# Fitting a minibinder to an actinomycete response regulator

The binder covers a largely hydrophobic surface, edged with charged residues, that runs from the target's N-terminal helix to a helix near its C terminus. The target is a response regulator transcription factor from Actinomycetes, possibly just one domain of it. All structures and binding changes here are computed, and none has been checked by experiment.

Target sequence: MVAPRITAKLIEVALPHLAPPDAGAREGALSALTERERDVFLQVARGLTNSEIAQTLHLSESTVKAHFGRILVKLDLPSRVQAVILAYELGIVSPGS

Starting binder, 87 residues in four helices: SNYKKLSKAEWRKLKKQLQKDLEKEGSTKKSIKAIVKEQRELIRVLKSKKDKKYDLLIKMSEKFIKEVKKVNSDEGILKTFEKLVVQ

Each mutant is compared with its parent, the best design up to that point. Replacements are always in the binder.

## 1. K4H/Q17P/L57V

Loop residue K4 forms a backbone hydrogen bond with target V13, Q17 touches target R5, and L57 rests on target L10, I11 and A14. Is K4H/Q17P/L57V expected to increase affinity?

Yes, an increase is expected, and this mutant becomes the parent. H4 keeps the bond, adds another to the backbone of target L15, and lies against target V13 and P95. P17 still meets target R5, while V57 trades target L10 for L15. The better-anchored loop may explain the gain, though no replacement is tested alone.

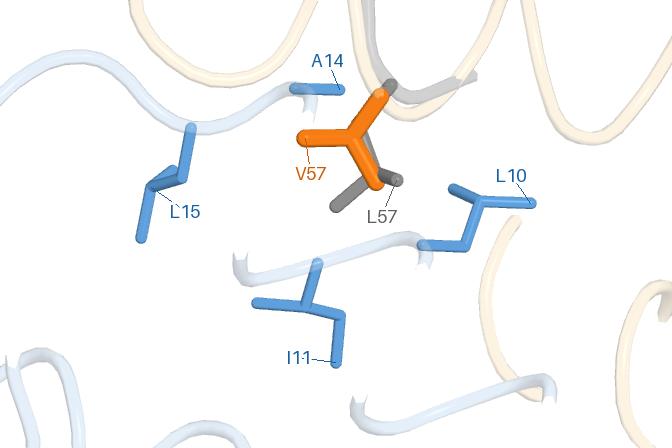
L57V beside target L10, I11, A14 and L15, with the old side chain gray, the new one orange and the target's residues blue. Here and below, any dashes link polar atoms that lie close in one sampled model; the description keeps to bonds found in a majority of the models.

## 2. H4N/E38K/R44Q/L46A

H4 holds the loop against the target, and E38 hydrogen-bonds to target T7 and pairs with target R80. R44 grazes target Q82, and L46 covers target I85. Would swapping the parent for H4N/E38K/R44Q/L46A improve our hit?

No, a setback is predicted. N4 only skims the surface, Q44 and A46 lose contact, and K38 forfeits both polar bonds. A positive charge probably suits the neighborhood of target R80 poorly.

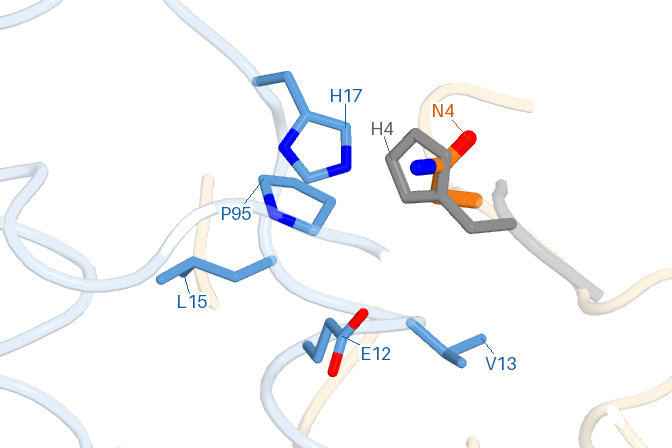
H4N with target E12, V13, L15, H17 and P95.

## 3. L18Y/I35Y/V85I

L18 touches target R5, I35 sits against target V2, A3 and I6, and V85 meets target V13. Is L18Y/I35Y/V85I enhancing, neutral or detrimental for affinity?

The prediction is detrimental. Y18 adds target I6 and I85 keeps target V13, but Y35 loses target A3, and binder L6 and L14 shed contacts. The aromatic rings may be too bulky beside the target's first helix.

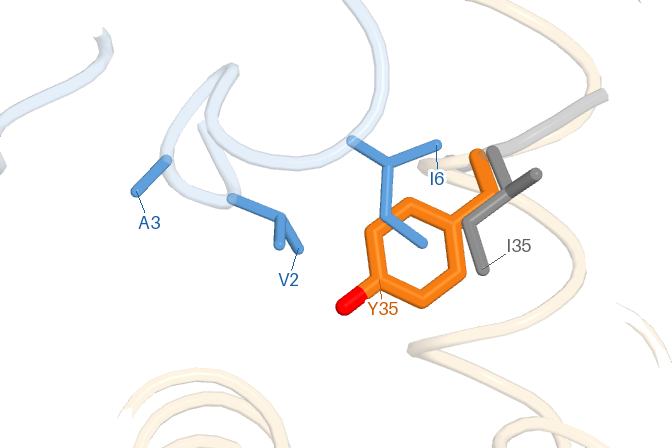
I35Y with target V2, A3 and I6.

## 4. L6M/L14I/E38H

L6 contacts target K9 and V13, L14 contacts target R5 and K9, and E38 bonds to target T7 and R80. Should we expect L6M/L14I/E38H to raise affinity?

No, a large decrease is expected. M6 and I14 retain only target K9. H38 lies against target A3, P4 and V81 without either polar bond, so lost packing and lost bonding probably add up.

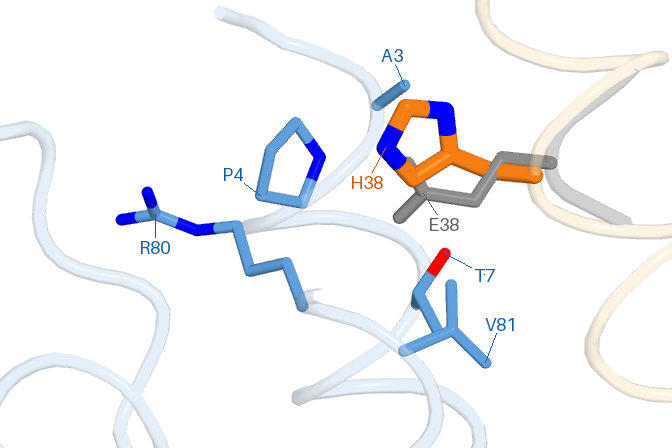
E38H with target A3, P4, T7, R80 and V81.

## 5. L22M/E41D/L42F

L22 touches target V2, E41 touches target V81, and L42 nestles among target I11, V81 and I85. Would L22M/E41D/L42F make a better hit than the parent?

No, it is predicted to be a lateral change, and the parent stays. M22 keeps its contact and F42 adds target T7, but the shorter D41 draws back and binder V57 loses target I11. Gains and losses seem to cancel.

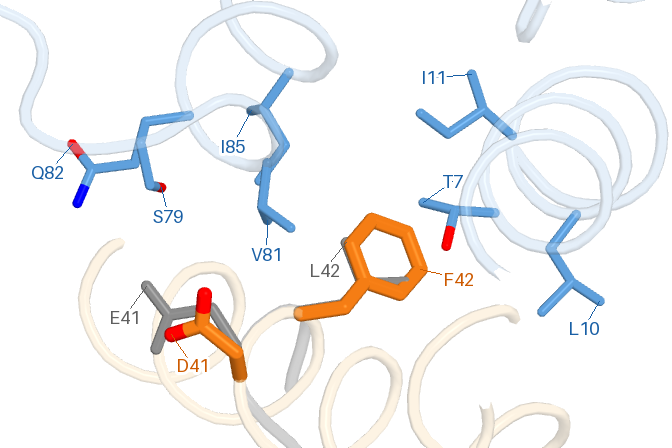
L42F and E41D with target T7, L10, I11, S79, V81, Q82 and I85.

## 6. L22G/A34L/K53E/V57A

L22 meets target V2, A34 brushes target A3, K53 touches target L18, and V57 rests on target I11, A14 and L15. How would you classify the effect of L22G/A34L/K53E/V57A?

It is predicted to be strongly detrimental. L34 reaches target M1, but G22 loses contact, E53 hardly engages, and A57 keeps only target L15. Binder H4 also loses its bond to target V13. The smaller side chains likely leave hydrophobic surface uncovered.

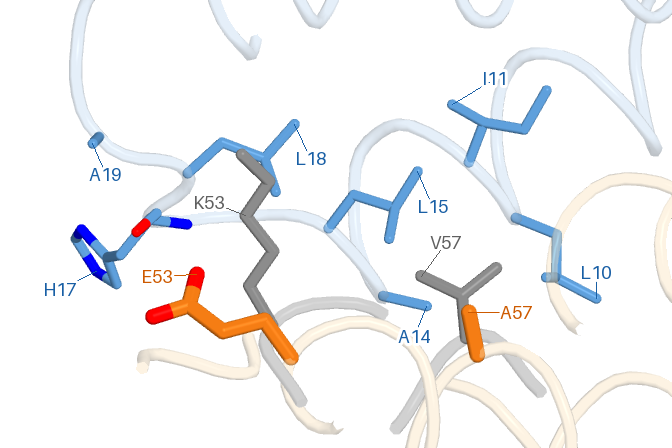
V57A and K53E with target L10, I11, A14, L15, H17, L18 and A19.

## 7. K5L/L6W/S31G/K49N

K5 and S31 lightly touch target V13 and V2, respectively. L6 contacts target K9 and V13, and K49 pairs with target E89. Is K5L/L6W/S31G/K49N expected to strengthen binding?

No, a large decrease is expected. L5 and G31 stay marginal and W6 adds target E12, but N49 loses the salt bridge. Binder E38 and E41 also leave target V81, which suggests that helix 2 sits less well.

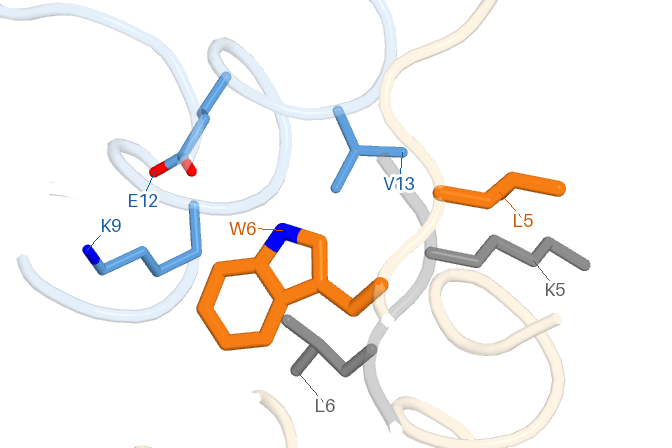
L6W and K5L with target K9, E12 and V13.

## 8. L14I/E38D/L46M

L14 spans target R5 and K9, E38 bonds to target T7 and R80, and L46 covers target I85. Would moving to L14I/E38D/L46M improve our hit?

No, the model predicts a setback. M46 keeps its contact, but I14 again loses target R5. D38 holds the hydrogen bond without the salt bridge, and binder V57 slips off target I11 and L15. Even conservative replacements appear to loosen the fit.

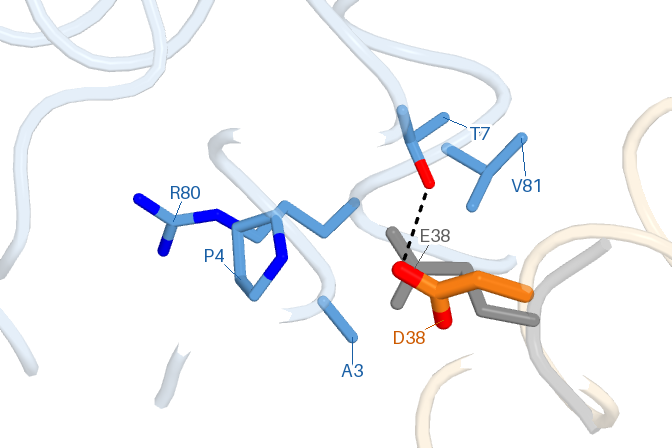
E38D with target A3, P4, T7, R80 and V81.

## 9. H4Y/V45I/L56K/V85I

H4 bonds to the backbone of target V13 and L15, and V45 touches target Q82 and I85. L56 meets target A14, and V85 meets target V13. Is H4Y/V45I/L56K/V85I enhancing, neutral or detrimental?

It is predicted to be enhancing, and this mutant is the new parent. Y4 gives up those bonds but spreads over target E12, V13, P95 and G96, while binder N2 gains a backbone bond with target H17. I45 contacts target V81 and Q82, and K56 and I85 keep their predecessors' partners. The reseated loop is a plausible cause, though the credit cannot be divided.

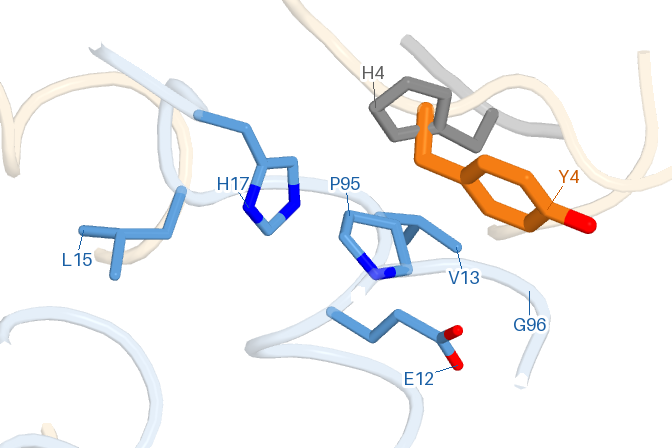
H4Y with target E12, V13, L15, H17, P95 and G96.

## 10. Y4F/L42M/K53R

Y4 lies across target E12, V13, P95 and G96, and L42 touches target I11, V81 and I85. K53 meets target P16 and pairs with target E89. Is Y4F/L42M/K53R likely to increase affinity?

No, a decrease is expected. F4 makes no lasting contact, M42 loses target I85, and R53 turns to target L18 without the salt bridge. A ring alone seems insufficient at position 4, although the contacts show no bond for tyrosine's hydroxyl.

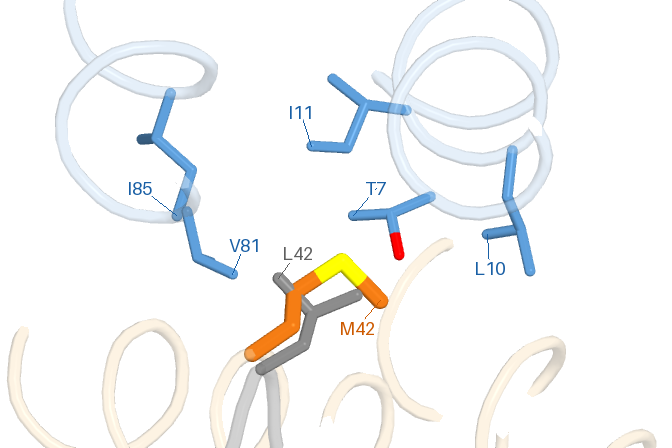
L42M with target T7, L10, I11, V81 and I85.

## 11. Y3V/I35W/M60L

Y3 covers target A14, L15 and P16, I35 contacts target V2, A3 and I6, and M60 touches target A14. Would Y3V/I35W/M60L improve on the parent?

No, a major setback is predicted. W35 keeps the same partners and L60 shifts to target L10. V3 touches only target V13, and neighboring N2 and Y4 lose contacts, suggesting that Y3 helps seat the whole loop.

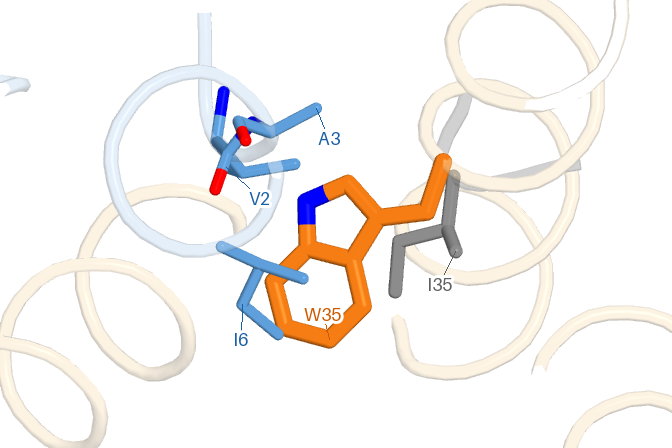
I35W with target V2, A3 and I6.

## 12. N2L/E38P/Q39V/K56E

N2 has a backbone bond with target H17, E38 and Q39 hydrogen-bond to target T7, and K56 touches target A14. Which class fits N2L/E38P/Q39V/K56E?

Strongly detrimental, by prediction. L2 loses the backbone bond and E56 disengages. P38 and V39 touch target A3 and L10, respectively, but their side chains cannot bond to target T7. Proline may also distort helix 2.

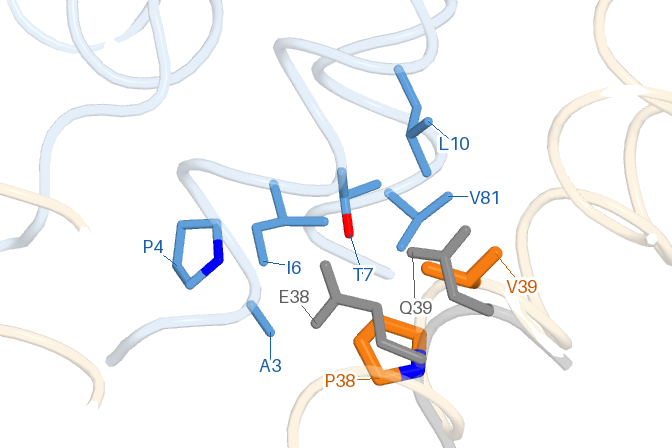
E38P and Q39V with target A3, P4, I6, T7, L10 and V81.

## 13. Y3L/I45S/V57I

Y3 rests on target A14, L15 and P16, I45 on target V81 and Q82, and V57 on target A14 and L15. Is Y3L/I45S/V57I expected to increase affinity?

No, a decrease is expected. S45 hydrogen-bonds to target Q82 but loses target V81, and I57 trades target L15 for I11. L3 only grazes target V13, and the loop loosens again, probably for want of the tyrosine.

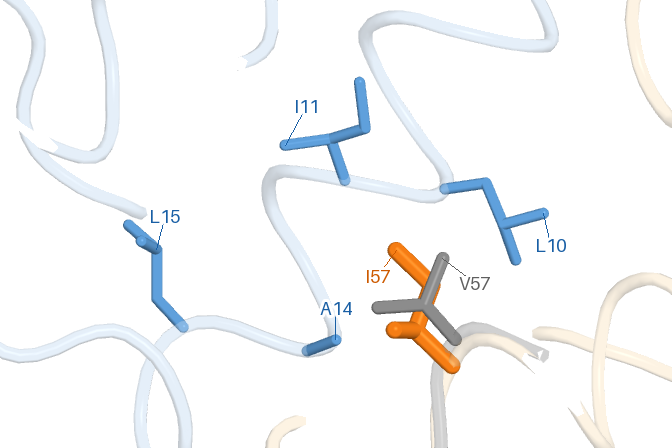
V57I with target L10, I11, A14 and L15.

## 14. Y4I/L14F/E38D/L46E

Y4 spans target E12, V13, P95 and G96, and L14 touches target R5 and K9. E38 bonds to target T7, and L46 covers target I85. Would Y4I/L14F/E38D/L46E give us a better hit?

No, a setback is predicted. I4 makes a backbone bond with target V13, F14 keeps its partners, and D38 bonds to target T7 and R80. These gains may be outweighed by I4 leaving target E12 and G96, and by charged E46 largely abandoning hydrophobic target I85.

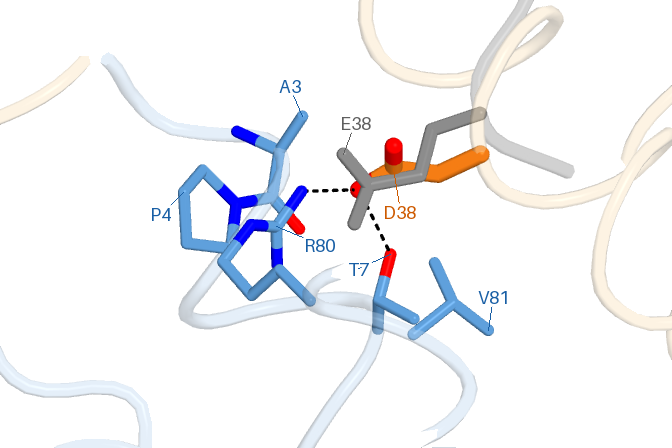
E38D with target A3, P4, T7, R80 and V81.

## 15. N2G/E10Y/F64I

N2 bonds to the backbone of target H17, E10 brushes target G96, and F64 lies on target I6. Is N2G/E10Y/F64I enhancing, neutral or detrimental?

The computed effect is strongly detrimental. Y10 hydrogen-bonds to target K9 and E12, but G2 detaches, binder Y3 loses target L15 and P16, and I64 moves to target L10. Glycine may leave the loop too flexible.

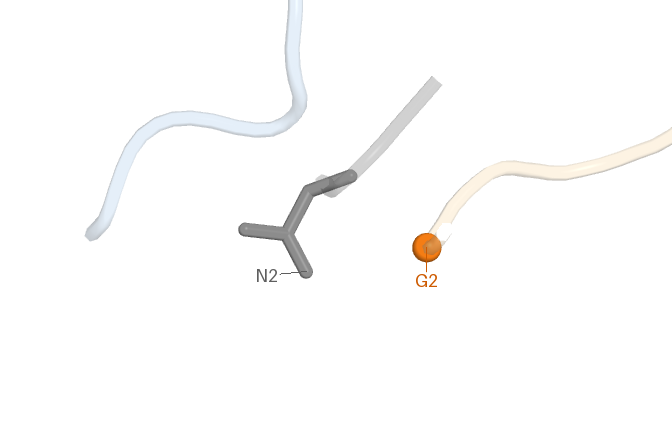
N2G, with the old binder laid onto the new pose and no target residue close enough to draw.

## 16. L6W/L18G/E41K/L46A

L6 skims target K9 and V13, and E41 skims target S79. L18 touches target R5, and L46 touches target I85. Should L6W/L18G/E41K/L46A bind more tightly?

No, a large decrease is expected. W6 reaches target R5, I6 and K9, and K41 meets target V81, but G18 and A46 lose contact. Binder N2 and Y3 also lose contacts, so tryptophan may pull the loop out of place while glycine weakens helix 1.

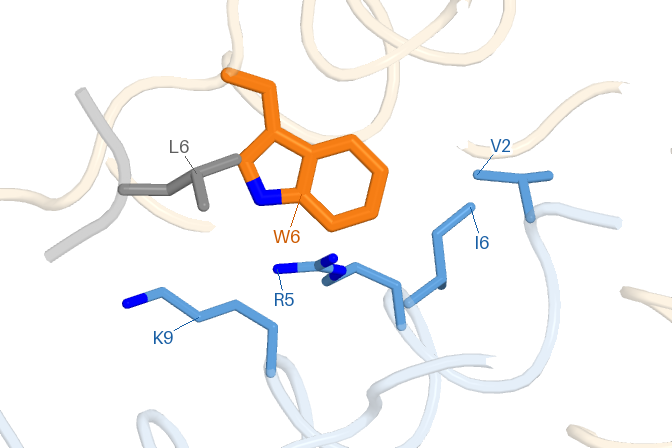
L6W with target V2, R5, I6 and K9, the old binder laid onto the new pose.

## 17. Y3K/E38V/E41Y/K53V

Y3 covers target A14, L15 and P16, and E38 bonds to target T7. E41 grazes target S79, and K53 pairs with target E89. Would adopting Y3K/E38V/E41Y/K53V improve our hit?

No, a large setback is predicted. Y41 gains a hydrogen bond to target S79, but K3 disengages, V38 loses the hydrogen bond and V53 loses the salt bridge. The new bond apparently cannot offset losses across the interface.

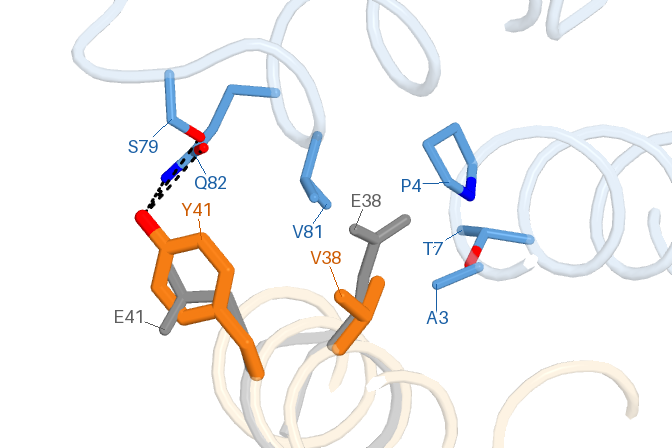
E38V and E41Y with target A3, P4, T7, S79, V81 and Q82.

## 18. N2H/L6M/Y54F/F81M

N2 bonds to target H17, and L6 brushes target K9 and V13. Y54 touches target L15 and hydrogen-bonds to target E89, while F81 contacts target I6 and K9. How should N2H/L6M/Y54F/F81M be classified?

As detrimental, according to the prediction. H2 keeps the backbone bond, M6 settles against target K9, and M81 keeps its partners. F54 adds target I85 but lacks the hydroxyl for target E89, the clearest loss and a possible cause.

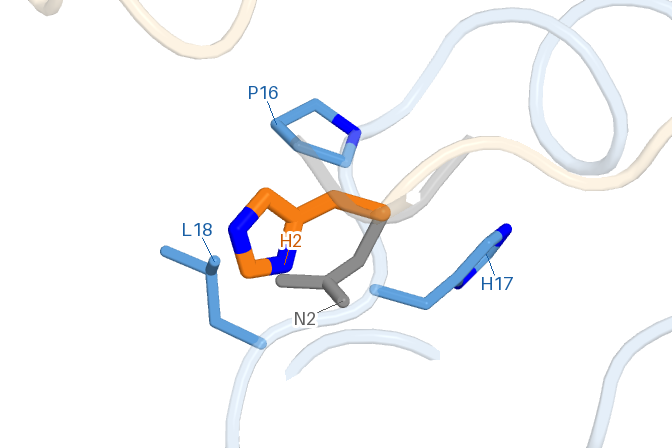
N2H with target P16, H17 and L18.

## 19. N2H/D21I/L22A/E38L

N2 bonds to target H17, D21 pairs with target R5, L22 touches target V2, and E38 bonds to target T7. Is N2H/D21I/L22A/E38L expected to increase affinity?

No, a large decrease is expected, and the binder takes a different pose. H2 scarcely reaches target H17, while I21 moves to target A3 and I6, A22 to target V81 and L38 to target L10. The lost polar bonds may have helped set the binder's orientation.

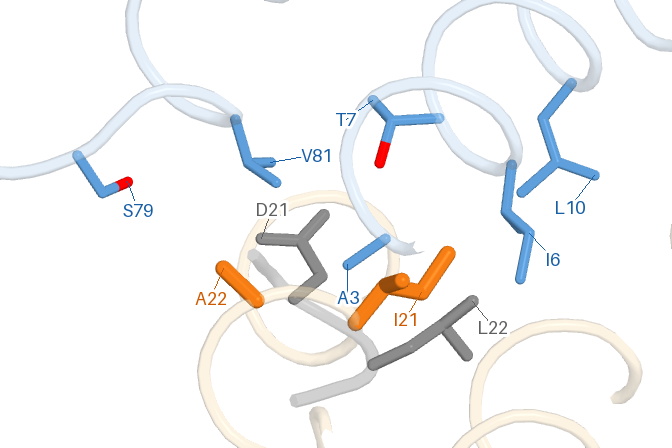
D21I and L22A with target A3, I6, T7, L10, S79 and V81, the old binder laid onto the new pose.

## The resulting design

Mutant 9 is the best overall, carrying K4Y/Q17P/V45I/L56K/L57V/V85I relative to the start. It is predicted to bind far better than the starting binder, with a confidently modelled interface.

Final binder: SNYYKLSKAEWRKLKKPLQKDLEKEGSTKKSIKAIVKEQRELIRILKSKKDKKYDKVIKMSEKFIKEVKKVNSDEGILKTFEKLIVQ

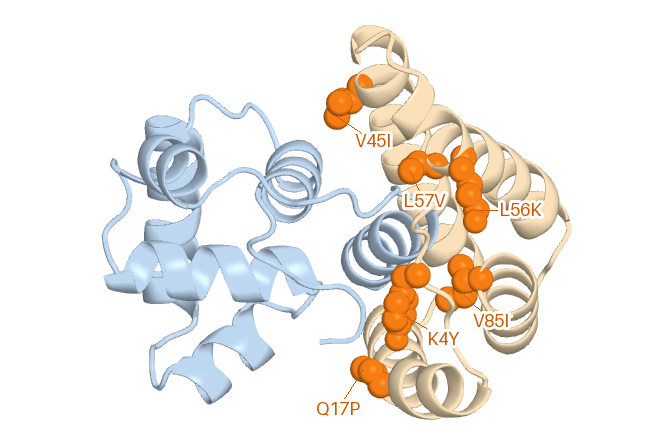
The final complex, with the target pale blue, the binder pale orange and side chains that differ from the start as orange spheres.

## What this target wants

Because replacements always come in groups, preferences at single positions are inferences.

The predictions favor a well-seated N-terminal loop in the binder: N2 bonded to the backbone of target H17, Y3 over target A14, L15 and P16, and Y4 reaching target P95 and G96.

They favor hydrophobic side chains across the middle. Binder L14, L18, L22, I35, F64 and F81 line the target's first helix, V57 and M60 meet target A14, and L42, I45 and L46 cover the patch around target V81 and I85. Phenylalanine appears tolerable at binder position 42.

They also favor specific polar partners: binder D21 for target R5, E38 and Q39 for target T7, and K53 and Y54 for target E89.

In the binder, the predictions argue against replacing Y3 or E38, cutting contacting residues down to glycine or alanine, placing tryptophan at position 6 or a large ring at 35, and trading polar anchors for hydrophobic side chains.